The target is an L-amino acid ligase C-terminal domain-containing protein.

Target sequence: MLMLPVPAAGILRAVSGVEESTAVPGVTGVEVTIPLGQAVEPLPEGDRYLGFVIARGPDPGFVEAALRQAQALIHIEVE

Starting nanobody, numbered sequentially along the chain: QVQLVESGGGLVQPGGSLRLSCAASGSTFSIGVMGWYRQAPGKQRELVAHITLLGRTKYADSVKGRFTISRDNAKNTVYLQMNSLKPEDTAVYYCNEATTVRIWKDGFYAGPGGSWGQGTQVTVSS

Backbone model:
Amino acid sequence: MLMLPVPAAGILRAVSGVEESTAVPGVTGVEVTIPLGQAVEPLPEGDRYLGFVIARGPDPGFVEAALRQAQALIHIEVE
Amino acid sequence: QVQLVESGGGLVQPGGSLRLSCAASGSTFSIGVMGWYRQAPGKQRELVAHITLLGRTKYADSVKGRFTISRDNAKNTVYLQMNSLKPEDTAVYYCNEATTVRIWKDGFYAGPGGSWGQGTQVTVSS
């Protein structure tokens, strides 16, 4: 499981790449909750992650690579 | 922020057709999962259809086979083609962008956002 952090303080405008990331081999699901138009803050000042990525595979290295590839496709826009 | 404007409603006879449009303005769609909802007088708002950014769809059982949701991402517009309309389809129709999305390879779940437009009235009456 990989948690999707808030990258910066500001107004959350968009999260893209979520559906595309499910195509990465090993990724079994992505969950995102987007408080549209809300002010967000990174931890520790904030109190939540935006979501998470779940992956499975034959060994921990495969799973880590799948999670990193999925995360690279997900873009969080804060202004 | 994203603002959504519904249009295309009207009065039609049973068996008729309408095409609703939902135009988005402001920033691009966030997660990209869009939905049409409807609310009849005295009833709770209910889901009609969802469409993901890449075009996967789900429909309420009551409209399956009669309604088609589609989108034009270049225009930031979502459509609802409503065919074989029945009196029970009478409602105000709203579009909405999902704020909670779970996506897996062969399915998805989407929860509605908190912002709603004025909607567009659809009335099916003989």

All structures and binding outcomes described here are computed, not measured.

The first trial makes the binder mutations Phe29→Leu/Leu53→Arg/Lys105→Arg. Phe29 in CDR1 has no stable contact, the backbone of Leu53 in CDR2 hydrogen-bonds to target Glu19, and Lys105 in CDR3 grazes the target around Thr22 and Thr28. Predicted affinity stands about level with that of the starting design, which remains the baseline. Arg53 adds a salt bridge to target Glu20, while Leu29 and Arg105 only brush the surface. Exposed salt bridges compete with water, which may explain the lack of gain.

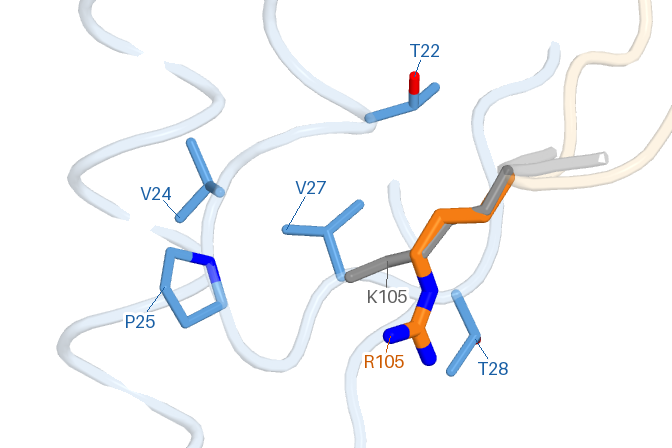
Lys105→Arg near target Thr22, Val27 and Thr28, with the old side chain gray, the new one orange and target residues blue. Each close-up shows one of several predicted models, with close polar atoms joined by dashes; the text counts only contacts that most of the models share.

The next trial is Ser30→Asp/Thr99→Asp/Trp104→Tyr. Ser30 rests on target Ala14, Thr99 pairs backbones with target Ile34 and contacts Leu36, and Trp104 skims target Thr28 and Gly29. Incorporating these mutations is predicted to boost affinity, and they enter the baseline. Asp30 shifts to target Ser16, while Asp99 lies against Pro35 and Leu36, now pairing with the Leu36 backbone. Tyr104 packs against target Gly29 and Glu31 and hydrogen-bonds to the latter, although binder Arg102 loses its salt bridge there. A closer CDR3 fit plausibly contributes, but no single mutation can be credited.

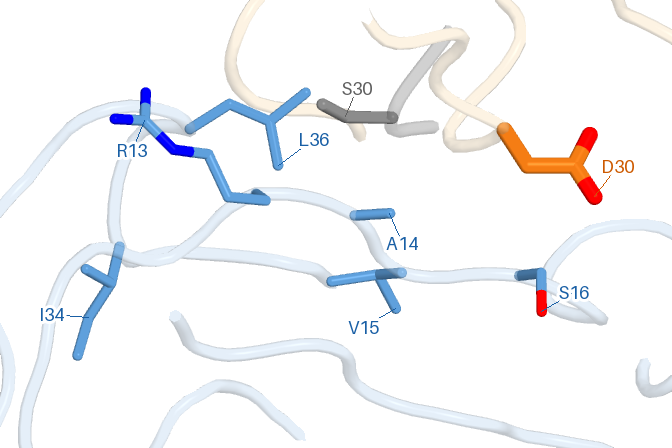
Ser30→Asp beside target Ala14, Val15 and Ser16.

Leu54→Lys/Asp99→Val/Thr100→Phe/Tyr104→Leu follows. Leu54 lies against target Glu19, Asp99 and Thr100 meet the target's Thr33–Leu36 loop, and Tyr104 holds Glu31. The computed verdict is a large loss, with no reliable binding pose. Leucine cannot reproduce the tyrosine's hydrogen bond, and phenylalanine may crowd the loop.

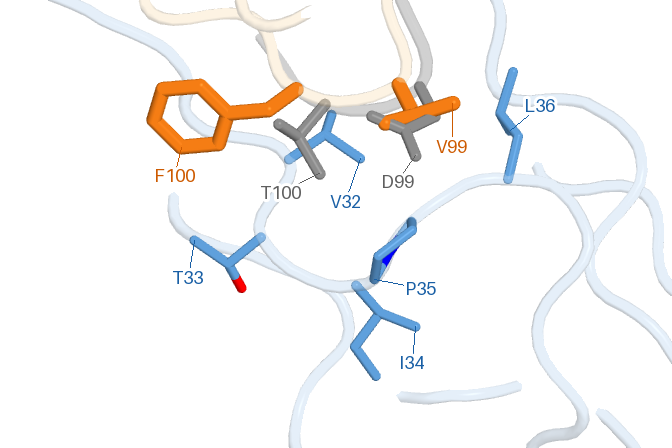
Asp99→Val/Thr100→Phe overlaid on the baseline pose, beside target Thr33 to Leu36.

Asp99→Phe/Tyr104→Leu revisits the residues that contact target Pro35, Leu36 and Glu31. This variant is expected to bind more loosely than the baseline, and its placement is uncertain. Leu104 is shared with the preceding trial, but so is a hydrophobic residue at 99, so either could be responsible.

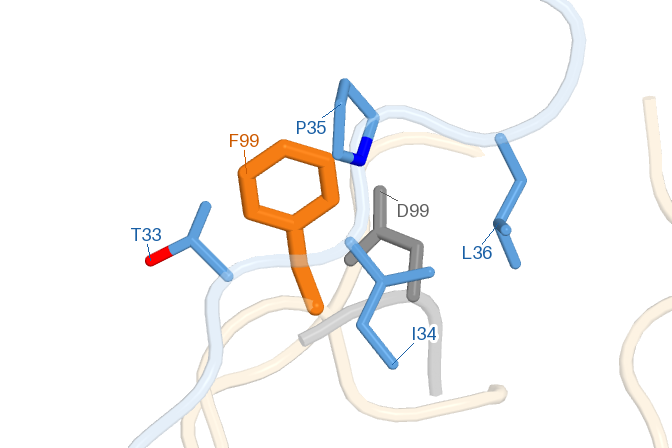
Asp99→Phe beside target Pro35 and Leu36.

In Leu53→Ile/Val101→Tyr, the original leucine bonds through its backbone to target Glu19, and the valine both pairs with and packs against target Val32. Predicted affinity falls below that of the baseline. Both backbone bonds survive and Tyr101 reaches target Val18, but binder Ile31 loses contact with Leu36. The ring may displace CDR1 from the hydrophobic patch that the two loops share.

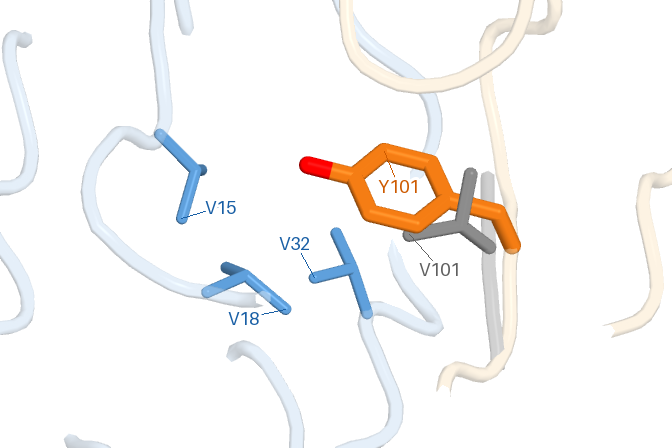
Val101→Tyr among target Val15, Val18 and Val32.

Leu54→Arg/Val101→Leu alters the residue that bonds to and rests on target Glu19, together with the partner of target Val32. The pair is predicted to raise affinity and is carried forward. Arg54 keeps the Glu19 contacts, and Leu101 keeps the backbone bond but not the packing. Binder Ile103 trades target Val18 for Val30, some neighbouring contacts lapse, and binder Asp30 approaches the like-charged target Glu77. These shifts do not clearly explain the gain.

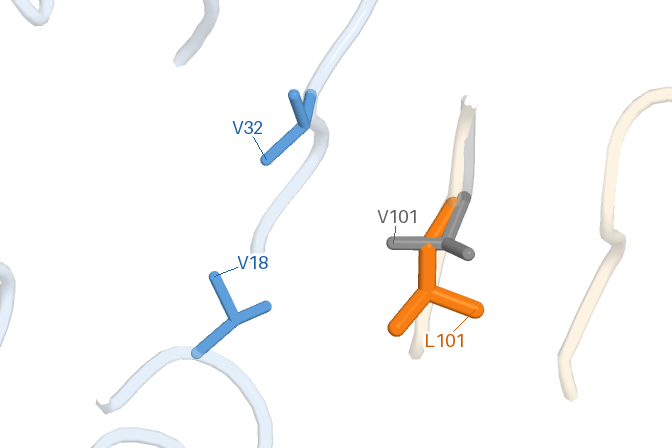
Val101→Leu beside target Val18 and Val32.

The next trial combines Phe29→Ser/Asp30→Asn/Arg102→Phe/Tyr104→His. Phe29 now contacts target Arg13 and Leu36, Asp30 meets Ser16, and Arg102 and Tyr104 both lie against Glu31. The prediction is a heavy loss, and no dependable pose emerges. Stripping an aromatic ring from CDR1 while replacing both partners of Glu31 probably outweighs any relief of repulsion from Glu77.

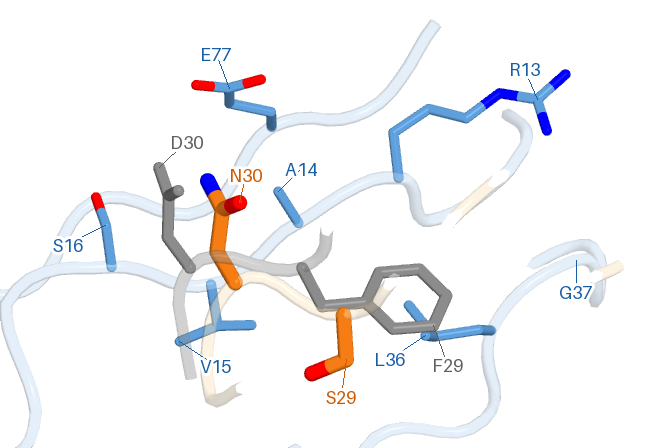
Phe29→Ser/Asp30→Asn near target Arg13, Ser16, Leu36 and Glu77.

Phe29→Tyr/Leu53→Ile/Leu101→Ser/Ile103→Gln changes residues that contact target Arg13 and Leu36, Glu19, and Val32, along with Ile103, which nestles among Glu19, Thr22 and Val30. Binding is predicted to be much looser, without a well-defined complex. Ser101 and Gln103 bring polar groups to a largely aliphatic surface, where shedding their water is likely to be costly.

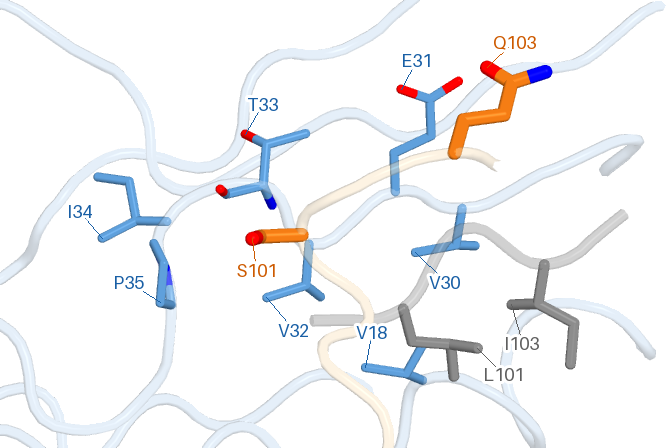
Leu101→Ser/Ile103→Gln overlaid on the baseline pose, near target Val18, Val30 and Val32.

In Ile31→Gly/Arg54→Met, the isoleucine pairs backbones with target Val15 and covers Val32 and Leu36, while the arginine sits on Glu19. Modelled affinity stands below that of the baseline. Met54 keeps the Glu19 contacts and adds Glu20, but Gly31 only grazes Val15 and Ser16, and binder Ile103 loses its packing against Val30. Glycine removes hydrophobic cover and loosens the backbone, making it the likelier cause.

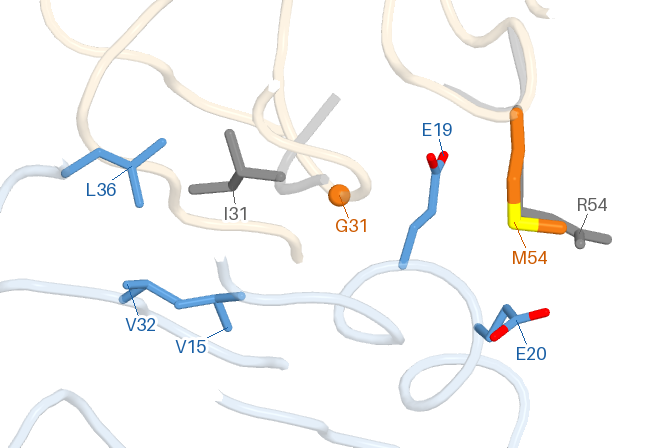
Ile31→Gly/Arg54→Met with target Val15, Glu19, Glu20, Val32 and Leu36.

Leu53→Arg/Ile103→Tyr/Lys105→Ala replaces residues whose backbones bond to target Glu19, Val30 and Thr28, respectively, with Ile103 also packing between the target's helix and strand. Incorporating them is predicted to reduce affinity sharply and leaves the pose unresolved. Arg53 appeared in the neutral first trial, so suspicion falls more on Tyr103, which may be too large for this site.

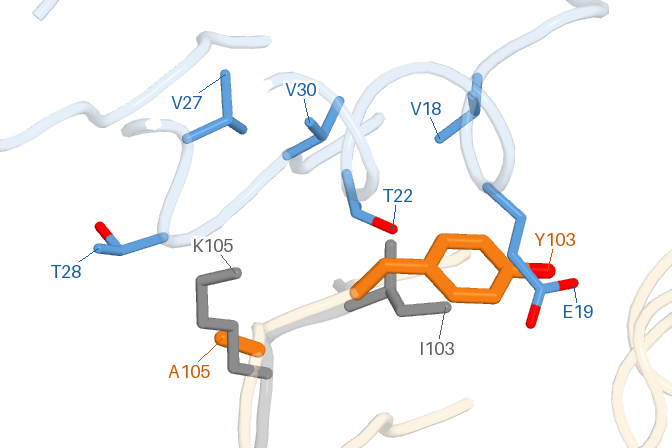
Ile103→Tyr/Lys105→Ala near target Glu19, Thr22, Thr28 and Val30.

Thr52→Asp/Arg56→Ser/Arg102→Ile comes next. Thr52 hydrogen-bonds to target Glu19, Arg56 lightly touches it, and Arg102 lies along Glu31. The computed verdict is a large loss, with no trustworthy placement. Putting a carboxylate beside Glu19 while removing positive charges near both glutamates probably makes the surfaces repel.

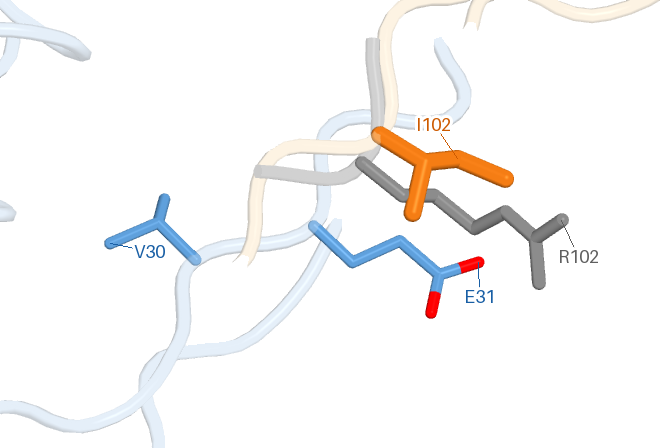
Arg102→Ile beside target Val30 and Glu31.

Asp30→Thr/Ile31→Gln/Arg54→Lys/Asp99→Thr changes the contacts with target Ser16, the Val15/Val32/Leu36 patch, Glu19, and the Pro35–Leu36 loop, respectively. The variant is expected to bind far more loosely. Thr30 moves to Ala14 and Lys54 spans Glu19 and Glu20, but Thr99 loses Pro35 and Gln31 retains only Leu36. As with glycine, the loss of hydrophobic packing and backbone pairing at 31 is a plausible cause.

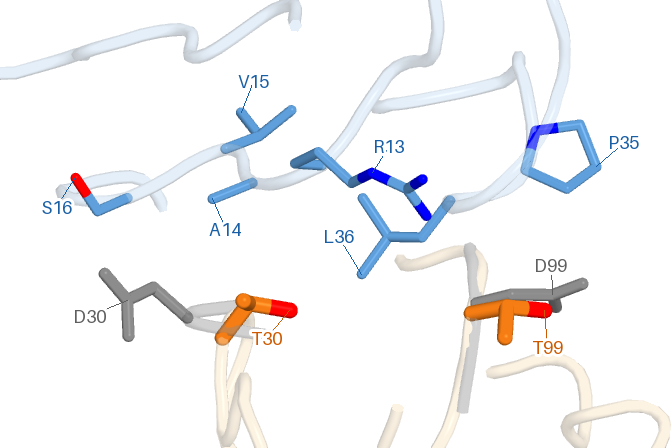
Asp30→Thr/Asp99→Thr near target Ala14, Ser16, Pro35 and Leu36.

In Ile31→Leu/Arg54→Tyr/Asp99→Ser/Lys105→Thr, the original residues engage the target's Val15/Val32/Leu36 patch, Glu19, the Pro35–Leu36 loop and the Thr28 backbone. Predicted affinity rises above that of the baseline, and all four mutations are adopted. Leu31 adds packing against Val15, Tyr54 extends across Glu20, and Ser99 and Thr105 preserve their predecessors' contacts. Fuller coverage with intact backbone bonds may explain the gain, although Met54 and Lys54 also reached Glu20 in variants that fared worse.

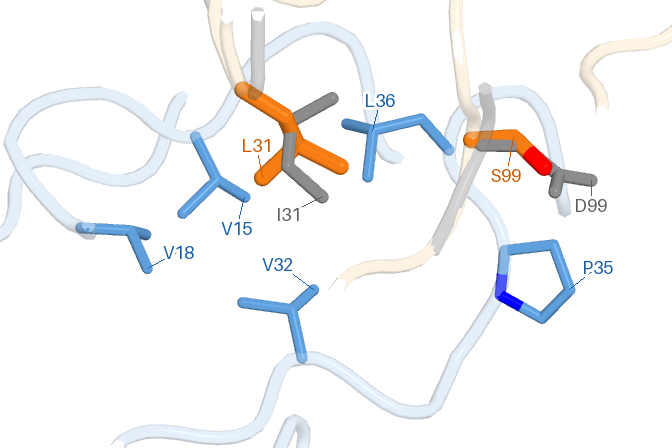
Ile31→Leu/Asp99→Ser with target Val15, Val32, Pro35 and Leu36.

Asp30→Glu/Leu31→Ile alters the aspartate on target Ala14 and Ser16 and the leucine anchored at Val15. These mutations are predicted to reduce affinity. Glu30 keeps only Ala14, and Ile31 keeps Val32 and Leu36 but loses Val15. Isoleucine made the Val15 backbone bond in an earlier baseline, so the longer glutamate may share the blame.

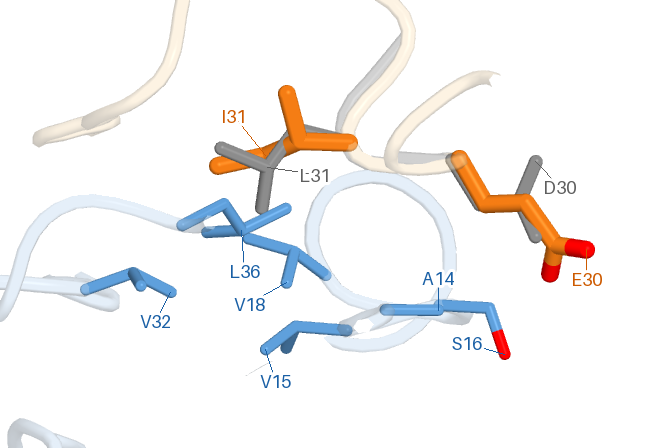
Asp30→Glu/Leu31→Ile beside target Ala14, Val15, Ser16 and Val32.

Asp30→Ser/Tyr54→Glu/Thr105→Tyr replaces the partners of target Ala14 and Ser16, of Glu19 and Glu20, and of the Thr28 backbone. The prediction is a severe loss, and the binder finds no convincing pose. Glu54 would face two target carboxylates, making repulsion a likely contributor.

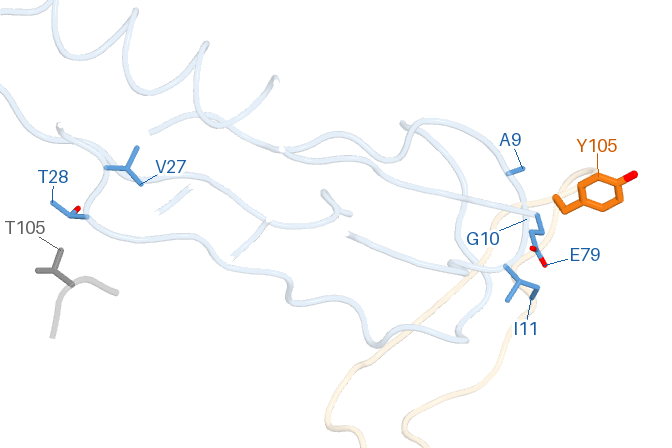
Thr105→Tyr overlaid on the baseline pose, near target Val27 and Thr28.

In Leu53→Phe/Tyr104→Arg/Thr105→Val, the leucine and threonine make backbone bonds to target Glu19 and Thr28, and the tyrosine covers Gly29 and bonds to Glu31. Binding is expected to be much looser, again without a reliable pose. Arginine could complement Glu31 in charge, but it may fit less well than a ring over the flat surface left by glycine.

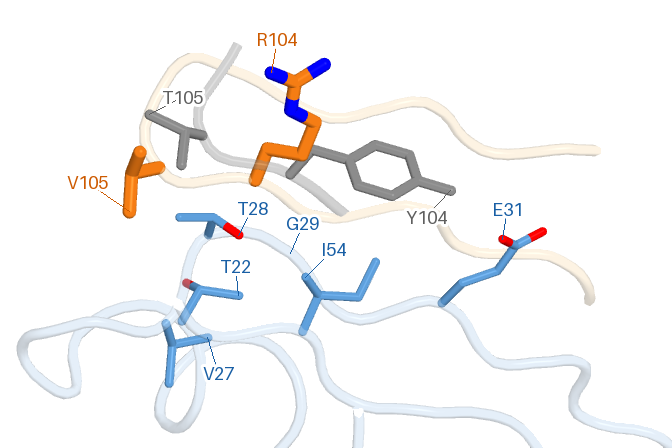
Tyr104→Arg/Thr105→Val near target Thr28, Gly29 and Glu31.

Asp30→Lys/Leu53→Phe/Leu101→Tyr/Ile103→Val changes the residue on target Ala14 and Ser16 and those bonded to Glu19, Val32 and Val30. Predicted affinity stands far below that of the baseline. Tyr101 reaches target Val15 and Val18, Val103 exchanges packing on Glu19 and Val30 for Val18, and CDR2 gains polar contacts with Glu19 and Glu20. However, Lys30 makes no lasting contact, and binder Phe29 and Leu31 both lose their backbone bonds to Val15. As before, Tyr101 accompanies a retreat of CDR1, suggesting that the ring intrudes on its space.

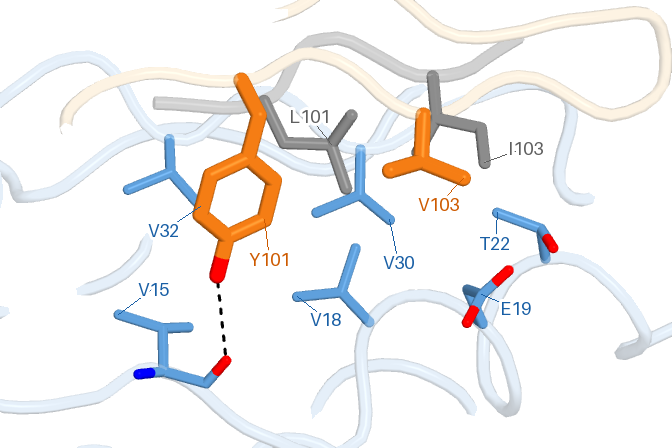
Leu101→Tyr/Ile103→Val among target Val15, Val18, Thr22, Val30 and Val32.

The best design overall carries Ser30→Asp/Ile31→Leu/Leu54→Tyr/Thr99→Ser/Val101→Leu/Trp104→Tyr/Lys105→Thr. It is predicted to bind far better than the starting nanobody, with a confidently modelled interface.

Final sequence: QVQLVESGGGLVQPGGSLRLSCAASGSTFDLGVMGWYRQAPGKQRELVAHITLYGRTKYADSVKGRFTISRDNAKNTVYLQMNSLKPEDTAVYYCNEASTLRIYTDGFYAGPGGSWGQGTQVTVSS

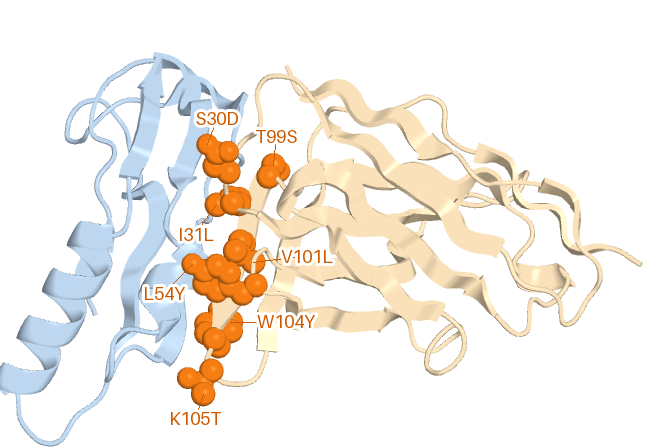
The final complex, with the target pale blue, the binder pale orange and side chains that differ from the start as orange spheres.

The predictions favor a binder that pairs its backbone with two target strands. CDR1 bonds to target Arg13 and Val15, while CDR3 runs along Thr28, Val30 and Val32 and on to the loop at Leu36. The favored side chains fill the surface between these bonds without crowding it. They are phenylalanine at binder position 29, a short aspartate at 30, and aliphatic Leu31, Leu101 and Ile103, with small polar residues at 99 and 100 against target Pro35. Target Glu31 is best met by Arg102 and Tyr104, and the helical Glu19 by Thr52 and the backbone of 53 and 54, with Tyr54 lying across Glu19 and Glu20.

The predictions disfavor acids at binder positions 52 and 54, glycine or glutamine at 31, hydrophobic residues at 99, tyrosine or serine at 101, and replacement of Ile103 or Tyr104. Because every trial combines mutations, these preferences remain inferences. Added salt bridges bring no evident predicted benefit, and new contacts do not appear to compensate for losing the backbone pairing of CDR1.